# Nanobody mutants against 8-oxo-dGTP diphosphatase

The target is 8-oxo-dGTP diphosphatase: MSTPEFVLALREKIGHAPLWLSGVTGVVVRDADASDPEILLVRRADNGAWTPVTGIIDPGEHPADAMVREVAEETGIEATPVRLARVGVTRPGVYPNGDQVQFIDLTFRLAWRSGEPHPADGENTDARWCPVSELPALDDDMQARVDAALADDERTAFFTGGELVR

The starting nanobody, numbered sequentially along its chain, is: QVQLVESGGGLVQAGGSLRLSCAASGSTSSIDVMGWYRQAPGKQREVVATSTRNGITNYADSVKGRFTISRDNDKNTVDLQMNNLKPEDTADYYCRAKWILNEYLSLSYWGQGTQVTVSS

Structure prediction before any mutation:
């Protein structure tokens, strides 16, 4: 995935000033009724970390549609949104080029429909199903997104007063 | 602030070989991924091969076993050795250098492209 045209256009006008953007995280589940369901993970090309599929929401795009698009583009998987599992805000970031950014993240649970995962668009080095009981290490923030999507409680988790609630 | 210059394209007979080269200049520290993409007339640009800084490579299924990507982190170059070329490999080939900023965004720089034509 490359930087969207709208972000490039904004950077031309504002330079490195902070941008507020909207992103999605998708936890695609296969065999949800089994004793050990599996989730779709990708391996990031920059640091080798395993993570659920993530992406940016384009202008005018509904978040669930963005999530389905990103899953298909990055892995070749067709998946159906089941619920919005978590809404939160990422920590502010300052990148080596000086760009400042922070995201509203919408985390979805999705159900697998078809396809076999592979690194489909050159953004990841691997894509595979991982049993929930055998997940590789995720960073704490990604683990929290996965936990919300796997929770039995179907209510959307959100923050109030700095605390994640439902 | 990153410029990419490709070279090595040209006309070759089917079954032949070409080596594409790409050099990055400018603010080239911390490039996470370098790779080659191609676009045939009337088609969308597609990934051909990529290499991470740590040497992890990926190839499109259509080129596996025929193409080899190599990267020199000290020179910030990426090369594509293309063997056993087929007419369907005919395309403009583009070099890409990519910074992965976070889980949502990457920053990419593209070369101007180099034409490869494979005659039957």
């Amino acid at each position: 995935m490359s930087t969207p045209e709208f972000v490039l256009a904004l950077r031309e006008k504002i330079g490195h000033a902070p941008l507020w953007l909207s992103g999605v995280t998708g936890v695609v589940v296969r065999d949800a009724d089994a004793s050990d369901p599996e989730i779709l993970l990708v391996r990031r090309a920059d640091n080798g970390a395993w993570t659920p599929v993530t992406g940016i929401i384009d202008p005018g795009e509904h978040p669930a549609d963005a999530m389905v698009r990103e899953v298909a583009e990055e892995t070749g998987i067709e998946a159906t949104p089941v619920r919005l599992a978590r809404v939160g805000v990422t920590r502010p970031g300052v990148y080596p080029n000086g760009d400042q950014v922070q995201f509203i993240d919408l985390t979805f649970r999705l159900a697998w429909r078809s396809g076999e995962p592979h690194p489909a668009d050159g953004e990841n080095t691997d894509a595979r199903w991982c049993p929930v009981s055998e997940l590789p290490a995720l960073d704490d923030d990604m683990q929290a997104r996965v936990d919300a999507a796997l929770a039995d409680d179907e209510r959307t988790a959100f923050f109030t007063g700095g605390e994640l609630v439902r | 602030q990153v410029q990419l210059v490709e070279s090595g394209g040209g006309l070759v007979q089917a079954g032949g070989s070409l080596r594409l080269s790409c050099a990055a200049s400018g603010s080239t520290s911390s490039i996470d991924v370098m790779g080659w993409y191609r676009q045939a007339p009337g088609k969308q640009r597609e990934v051909v091969a990529t290499s991470t800084r740590n040497g992890i490579t990926n190839y499109a299924d259509s080129v596996k076993g025929r193409f080899t990507i190599s990267r020199d982190n000290d020179k910030n170059t990426v090369d594509l050795q293309m063997n056993n070329l087929k007419p369907e490999d005919t395309a403009d080939y583009y070099c890409r250098a990519k910074w992965i900023l976070n889980e949502y965004l990457s920053l990419s720089y593209w070369g101007q492209g180099t034409q490869v034509t494979v005659s039957s």

All structures and effects of sequence changes described here come from computational prediction, not measurement.

## Tyr104 to Thr

Q: Binder Tyr104, in CDR3, packs against target Gly23, Thr54, Gly55, Thr90, Phe103 and Asp105, and hydrogen-bonds to Asp105 and Arg145. What happens with Thr there?

A: Predicted affinity decreases sharply from the starting design, which remains the incumbent. No reliable complex emerges. Thr keeps a hydroxyl but is probably too short to fill the pocket or reach its polar partners.

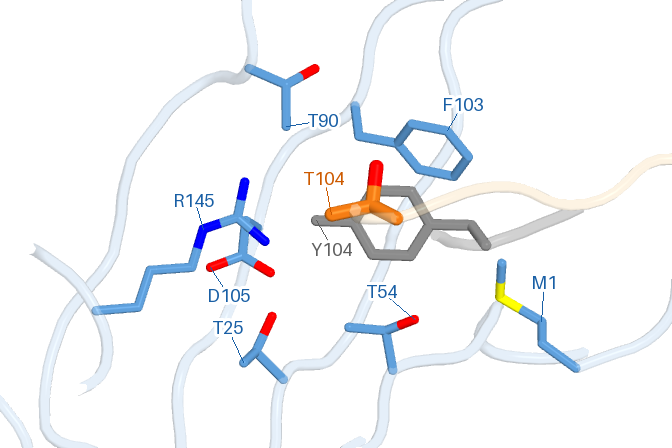
Tyr104 to Thr near target Phe103, Asp105 and Arg145, with the old side chain gray, the new one orange and target residues blue. These views use one predicted model apiece and draw its polar contacts as dashes; the text follows the consensus of the predictions, so the two can differ.

## Ser106 to Asn

Q: In CDR3, binder Ser106 hydrogen-bonds to the backbone of target Met1, while its own backbone bonds to Thr3. How does Asn fare?

A: The mutant is predicted to bind worse, and its placement is uncertain. A larger side chain may disturb the close pairing with the target's N-terminus.

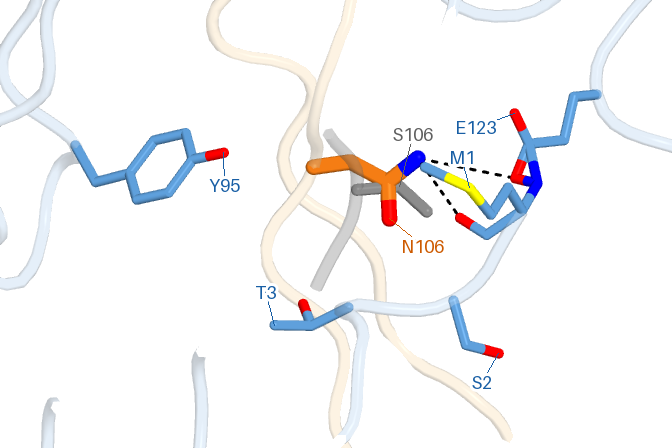
Ser106 to Asn near target Met1, Ser2 and Thr3.

## Ser106 to Tyr

Q: What if Tyr replaces the same binder serine, beside target Met1 and Thr3?

A: The modelled interaction gets much weaker, with no dependable binding geometry. The bulky ring does more harm than Asn, suggesting that space here is limited.

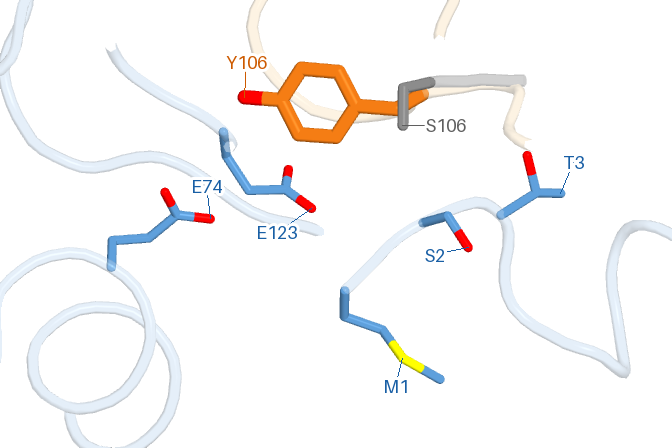
Ser106 to Tyr near target Met1, Thr3 and Glu123.

## Tyr104 to Arg

Q: Binder Tyr104 lies against target Phe103 and bonds to Asp105 and Arg145. What does Arg do in its place?

A: It is expected to reduce affinity greatly, and no convincing complex forms. Arg could in principle pair with target Asp105, but it probably fits the ring's space poorly and brings positive charge toward Arg145.

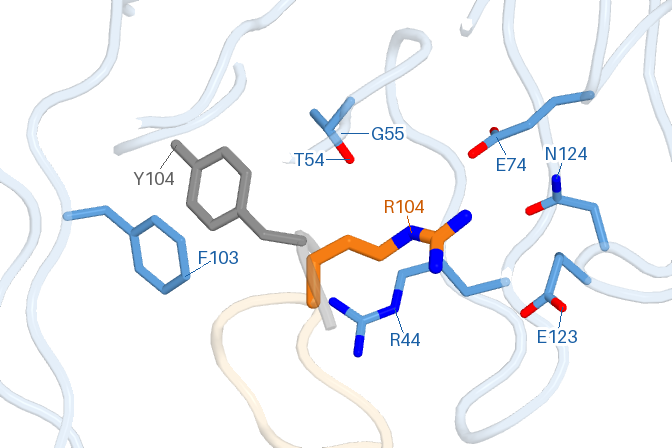
Tyr104 to Arg, overlaid on the incumbent's pose, near target Arg44, Thr54 and Phe103.

## Tyr104 to Glu

Q: How does Glu compare with binder Tyr104, which bonds to both target Asp105 and Arg145?

A: This change is predicted to be very harmful, leaving the binding mode unresolved. Any attraction to target Arg145 is probably outweighed by lost ring packing and the cost of burying a carboxylate near Asp105.

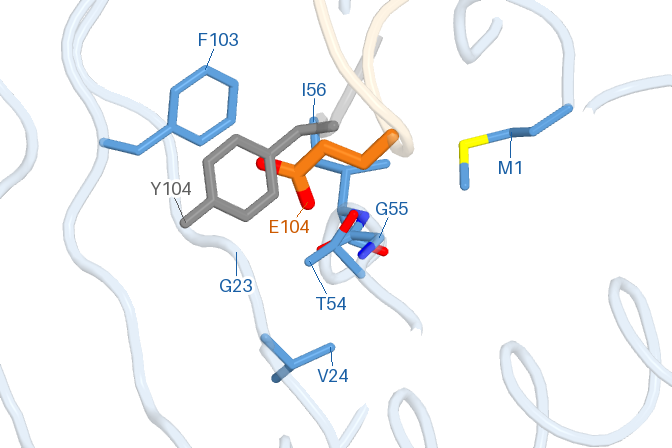
Tyr104 to Glu, overlaid on the incumbent's pose, near target Gly23, Gly55 and Phe103.

## Thr52 to Ile

Q: Binder Thr52, in CDR2, rests on target Ala45. What follows from a change to Ile?

A: Predicted affinity decreases. Ile keeps Ala45 and reaches target Thr125, and binder Ser106 adds a backbone hydrogen bond with target Met1. These gains do not explain the decline, though the site may prefer a smaller side chain.

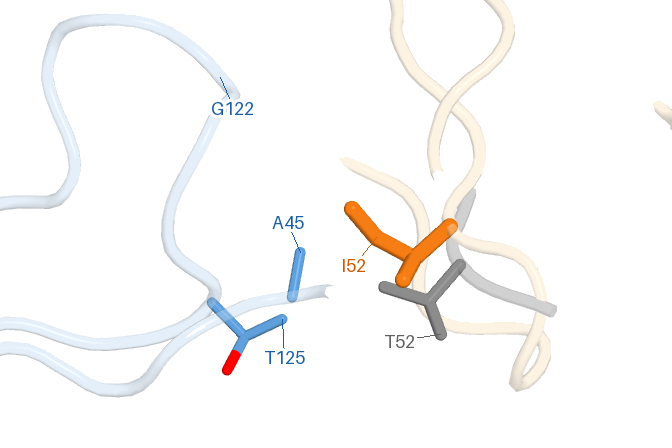
Thr52 to Ile near target Ala45 and Thr125.

## Tyr104 to Asp

Q: The ring of binder Tyr104 covers target Gly23 and Gly55. How does the mutant with Asp behave?

A: It is predicted to bind far worse and cannot be placed with confidence. Like Glu, Asp presumably leaves the pocket underfilled while adding an awkward charge.

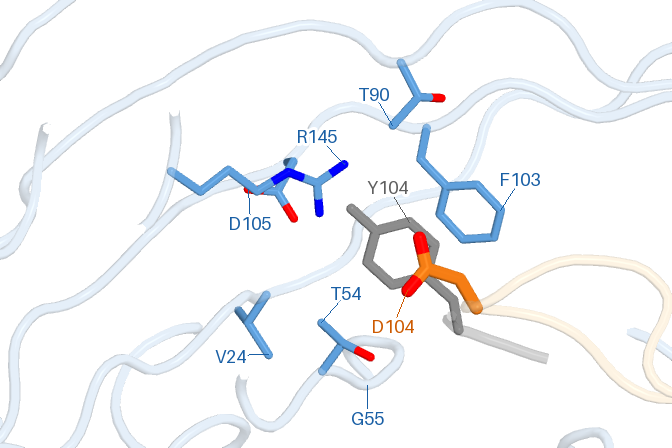
Tyr104 to Asp, overlaid on the incumbent's pose, near target Phe103, Asp105 and Arg145.

## Glu103 to Asp

Q: Binder Glu103, in CDR3, packs on target Thr54 and Met142, bonds to Thr54 through its backbone, and forms a salt bridge with Arg145 close to the like-charged Asp141. What does shortening it to Asp do?

A: The modelled interaction gets weaker. Asp keeps the Thr54 and Met142 contacts but trades Arg145 for target Arg44, while binder Leu105 gains packing on target Tyr95. Glu's longer reach seems to suit this site better, even at equal charge.

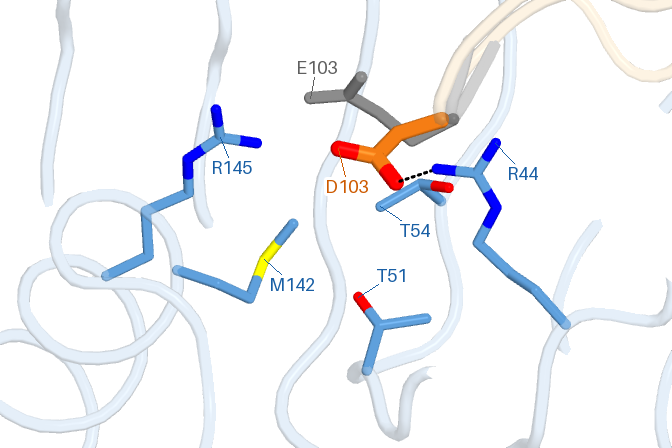
Glu103 to Asp near target Arg44, Thr54, Met142 and Arg145.

## Ile100 to Thr

Q: In CDR3, binder Ile100 leans on target Ala45 and Asp46. What is the effect of Thr?

A: The change is expected to reduce affinity. Thr touches and hydrogen-bonds to Asp46 but loses Ala45. Binder Val33 and Tyr104 pick up target Asp46 and Ile56, respectively, while binder Thr52 and Ile56 lose target Ala45 and Thr125. The new bond apparently cannot repay the lost nonpolar packing.

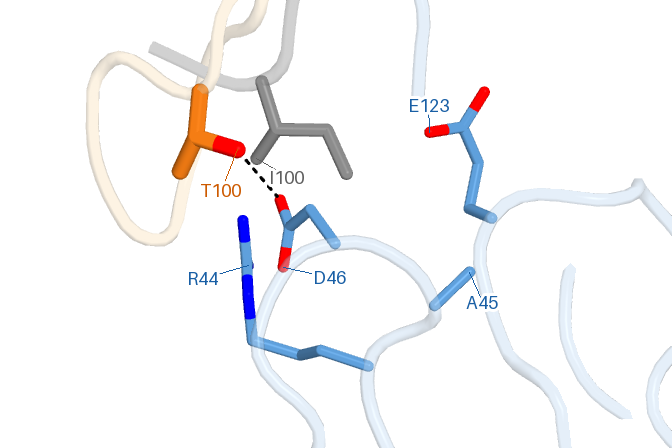
Ile100 to Thr near target Ala45 and Asp46.

## Leu101 to Phe

Q: Binder Leu101, in CDR3, packs against target Tyr95. How does Phe compare?

A: Predicted affinity increases, and this mutant becomes the incumbent. Phe contacts both Tyr95 and Pro96, and binder Asp32 no longer sits close to the like charge of target Asp46. A flat aromatic face probably covers the tyrosine and proline rings better than Leu does.

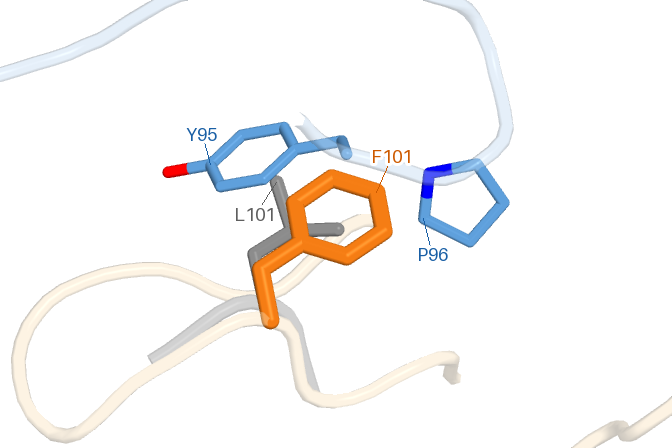
Leu101 to Phe near target Tyr95 and Pro96.

## Thr52 to Arg

Q: With Phe101 carried forward, what happens when binder Thr52, which touches target Ala45, becomes Arg?

A: The mutant is predicted to bind much worse, with no trustworthy arrangement of the chains. As with Ile, extra size may be unwelcome, and the positive charge could also repel nearby target Arg43 and Arg44.

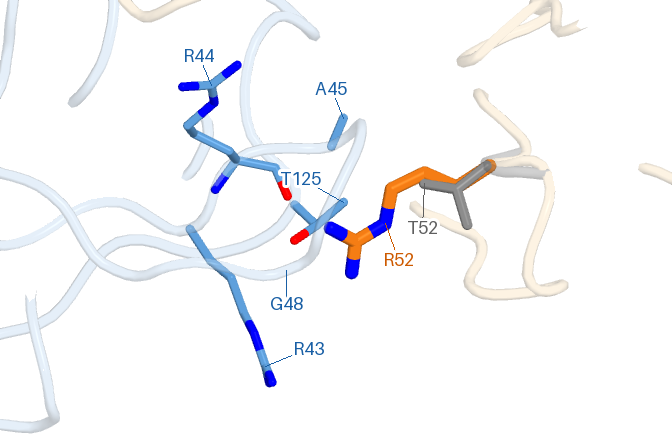
Thr52 to Arg, overlaid on the incumbent's pose, near target Arg43, Arg44 and Ala45.

## Lys98 to Ile

Q: Binder Lys98, in CDR3, forms a salt bridge with target Glu123. What does Ile do here?

A: It is expected to enhance affinity and joins Phe101 in the incumbent. Ile packs on Glu123, which also gains packing from binder Ile100 and a hydrogen bond from binder Ser106. Binder Arg96 adds a bond to the backbone of target Asp121. Because Arg96 already pairs with Glu123, the lysine's charge may be dispensable.

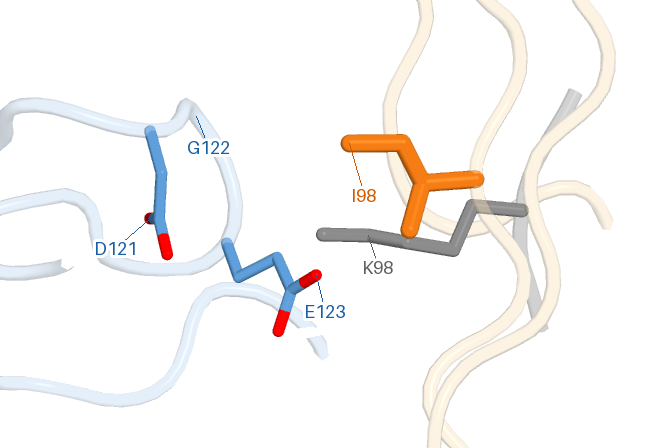
Lys98 to Ile near target Asp121, Gly122 and Glu123.

## Asn102 to Asp

Q: Binder Asn102, in CDR3, hydrogen-bonds to target Tyr95. What comes of changing it to Asp?

A: The modelled interaction gets stronger, so Asp102 is kept alongside Ile98 and Phe101. It retains the hydrogen bond and also packs on Tyr95. A carboxylate may accept the tyrosine's hydroxyl hydrogen more readily than an amide does.

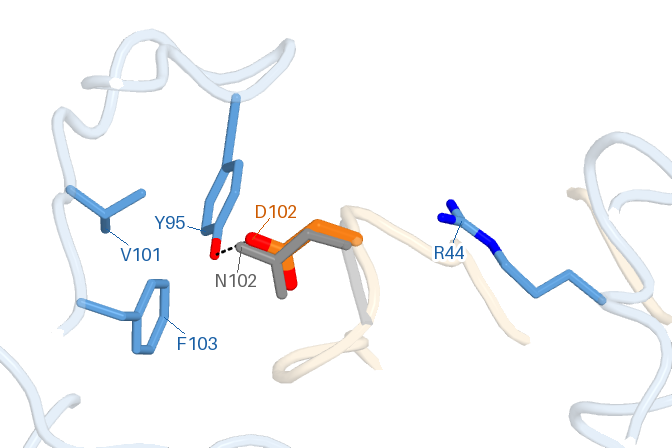
Asn102 to Asp near target Arg44, Tyr95 and Phe103.

## Ser108 to Lys

Q: Binder Ser108, in CDR3, has no consistent contact with the target. How does Lys fare?

A: This change is predicted to be harmful. Lys bonds to the backbone of target Met1, packs on Ser2 and Glu123, and forms a salt bridge with Glu123. Binder Ile98 gains target Gly122, but binder Arg96 loses its links to target Asp121 and Glu123. Lys seems to displace a more useful partner.

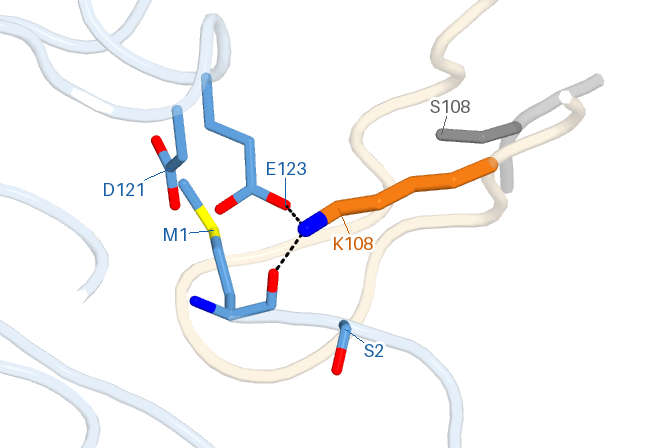
Ser108 to Lys near target Met1, Ser2 and Glu123.

## Phe101 to Tyr

Q: Binder Phe101 lies on target Tyr95 and Pro96. What does a change to Tyr bring?

A: Predicted affinity is essentially unchanged, and the incumbent keeps Phe. Tyr packs on the same residues, while binder Ser106 gains a bond to the backbone of target Ser2. The ring appears to matter, with the hydroxyl adding little.

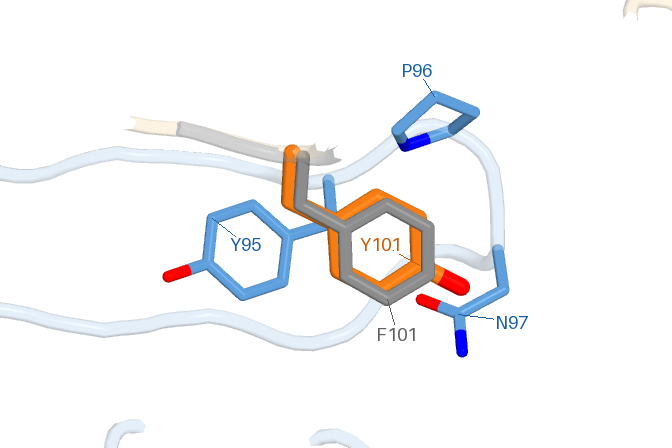
Phe101 to Tyr near target Tyr95, Pro96 and Asn97.

## Tyr104 to Ile

Q: In the incumbent, binder Tyr104 packs on target Gly23, Gly55, Thr90 and Phe103 and bonds to Asp105 and Arg145. What happens with Ile?

A: The modelled interaction gets far weaker, and no credible complex results. Nonpolar character alone seems insufficient, since Ile offers neither a flat ring nor a hydroxyl.

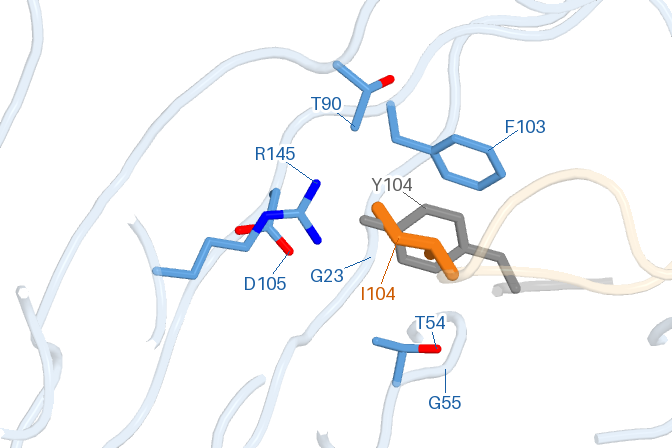
Tyr104 to Ile near target Phe103, Asp105 and Arg145.

## The resulting design

The best design combines Lys98 to Ile, Leu101 to Phe and Asn102 to Asp. It has a confidently modelled interface and is predicted to bind far better than the starting nanobody.

Its sequence is: QVQLVESGGGLVQAGGSLRLSCAASGSTSSIDVMGWYRQAPGKQREVVATSTRNGITNYADSVKGRFTISRDNDKNTVDLQMNNLKPEDTADYYCRAIWIFDEYLSLSYWGQGTQVTVSS

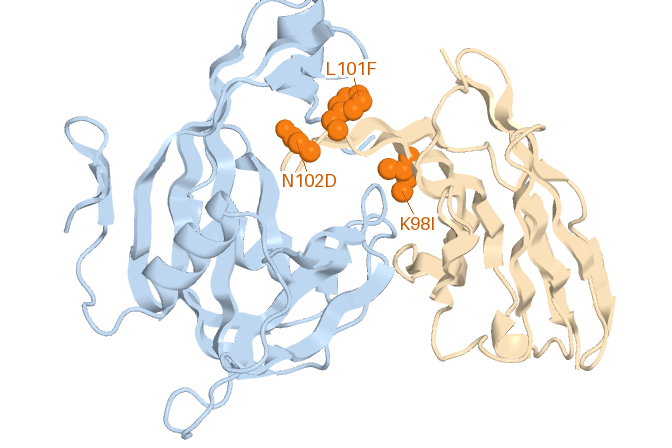
The whole final complex, with the target pale blue, the binder pale orange and the changed side chains as orange spheres.

## What the target wants from a binder

The predictions favor an interface carried by CDR3 and anchored by binder Tyr104, whose ring packs on target Gly23, Gly55, Thr90 and Phe103 while it hydrogen-bonds to Asp105 and Arg145. Short, aliphatic and charged replacements all greatly reduce predicted affinity, though other aromatics are untested.

Around target Tyr95 and Pro96, they favor Phe or Tyr at binder position 101 and Asp at 102. Glu is preferred to Asp at binder position 103, although its salt bridge with target Arg145 is absent from the final model. Near target Glu123, Ala45 and Asp46, the preferred binder residues are the nonpolar Ile98 and Ile100, with Arg96 supplying the positive charge.

Binder Ser106 against the target's N-terminus and binder Thr52 against target Ala45 appear best kept small. The predictions argue against enlarging either, making binder position 100 smaller and polar, or adding a lysine at 108 that competes with Arg96. Extra contacts are not expected to help when they cost the interface better ones.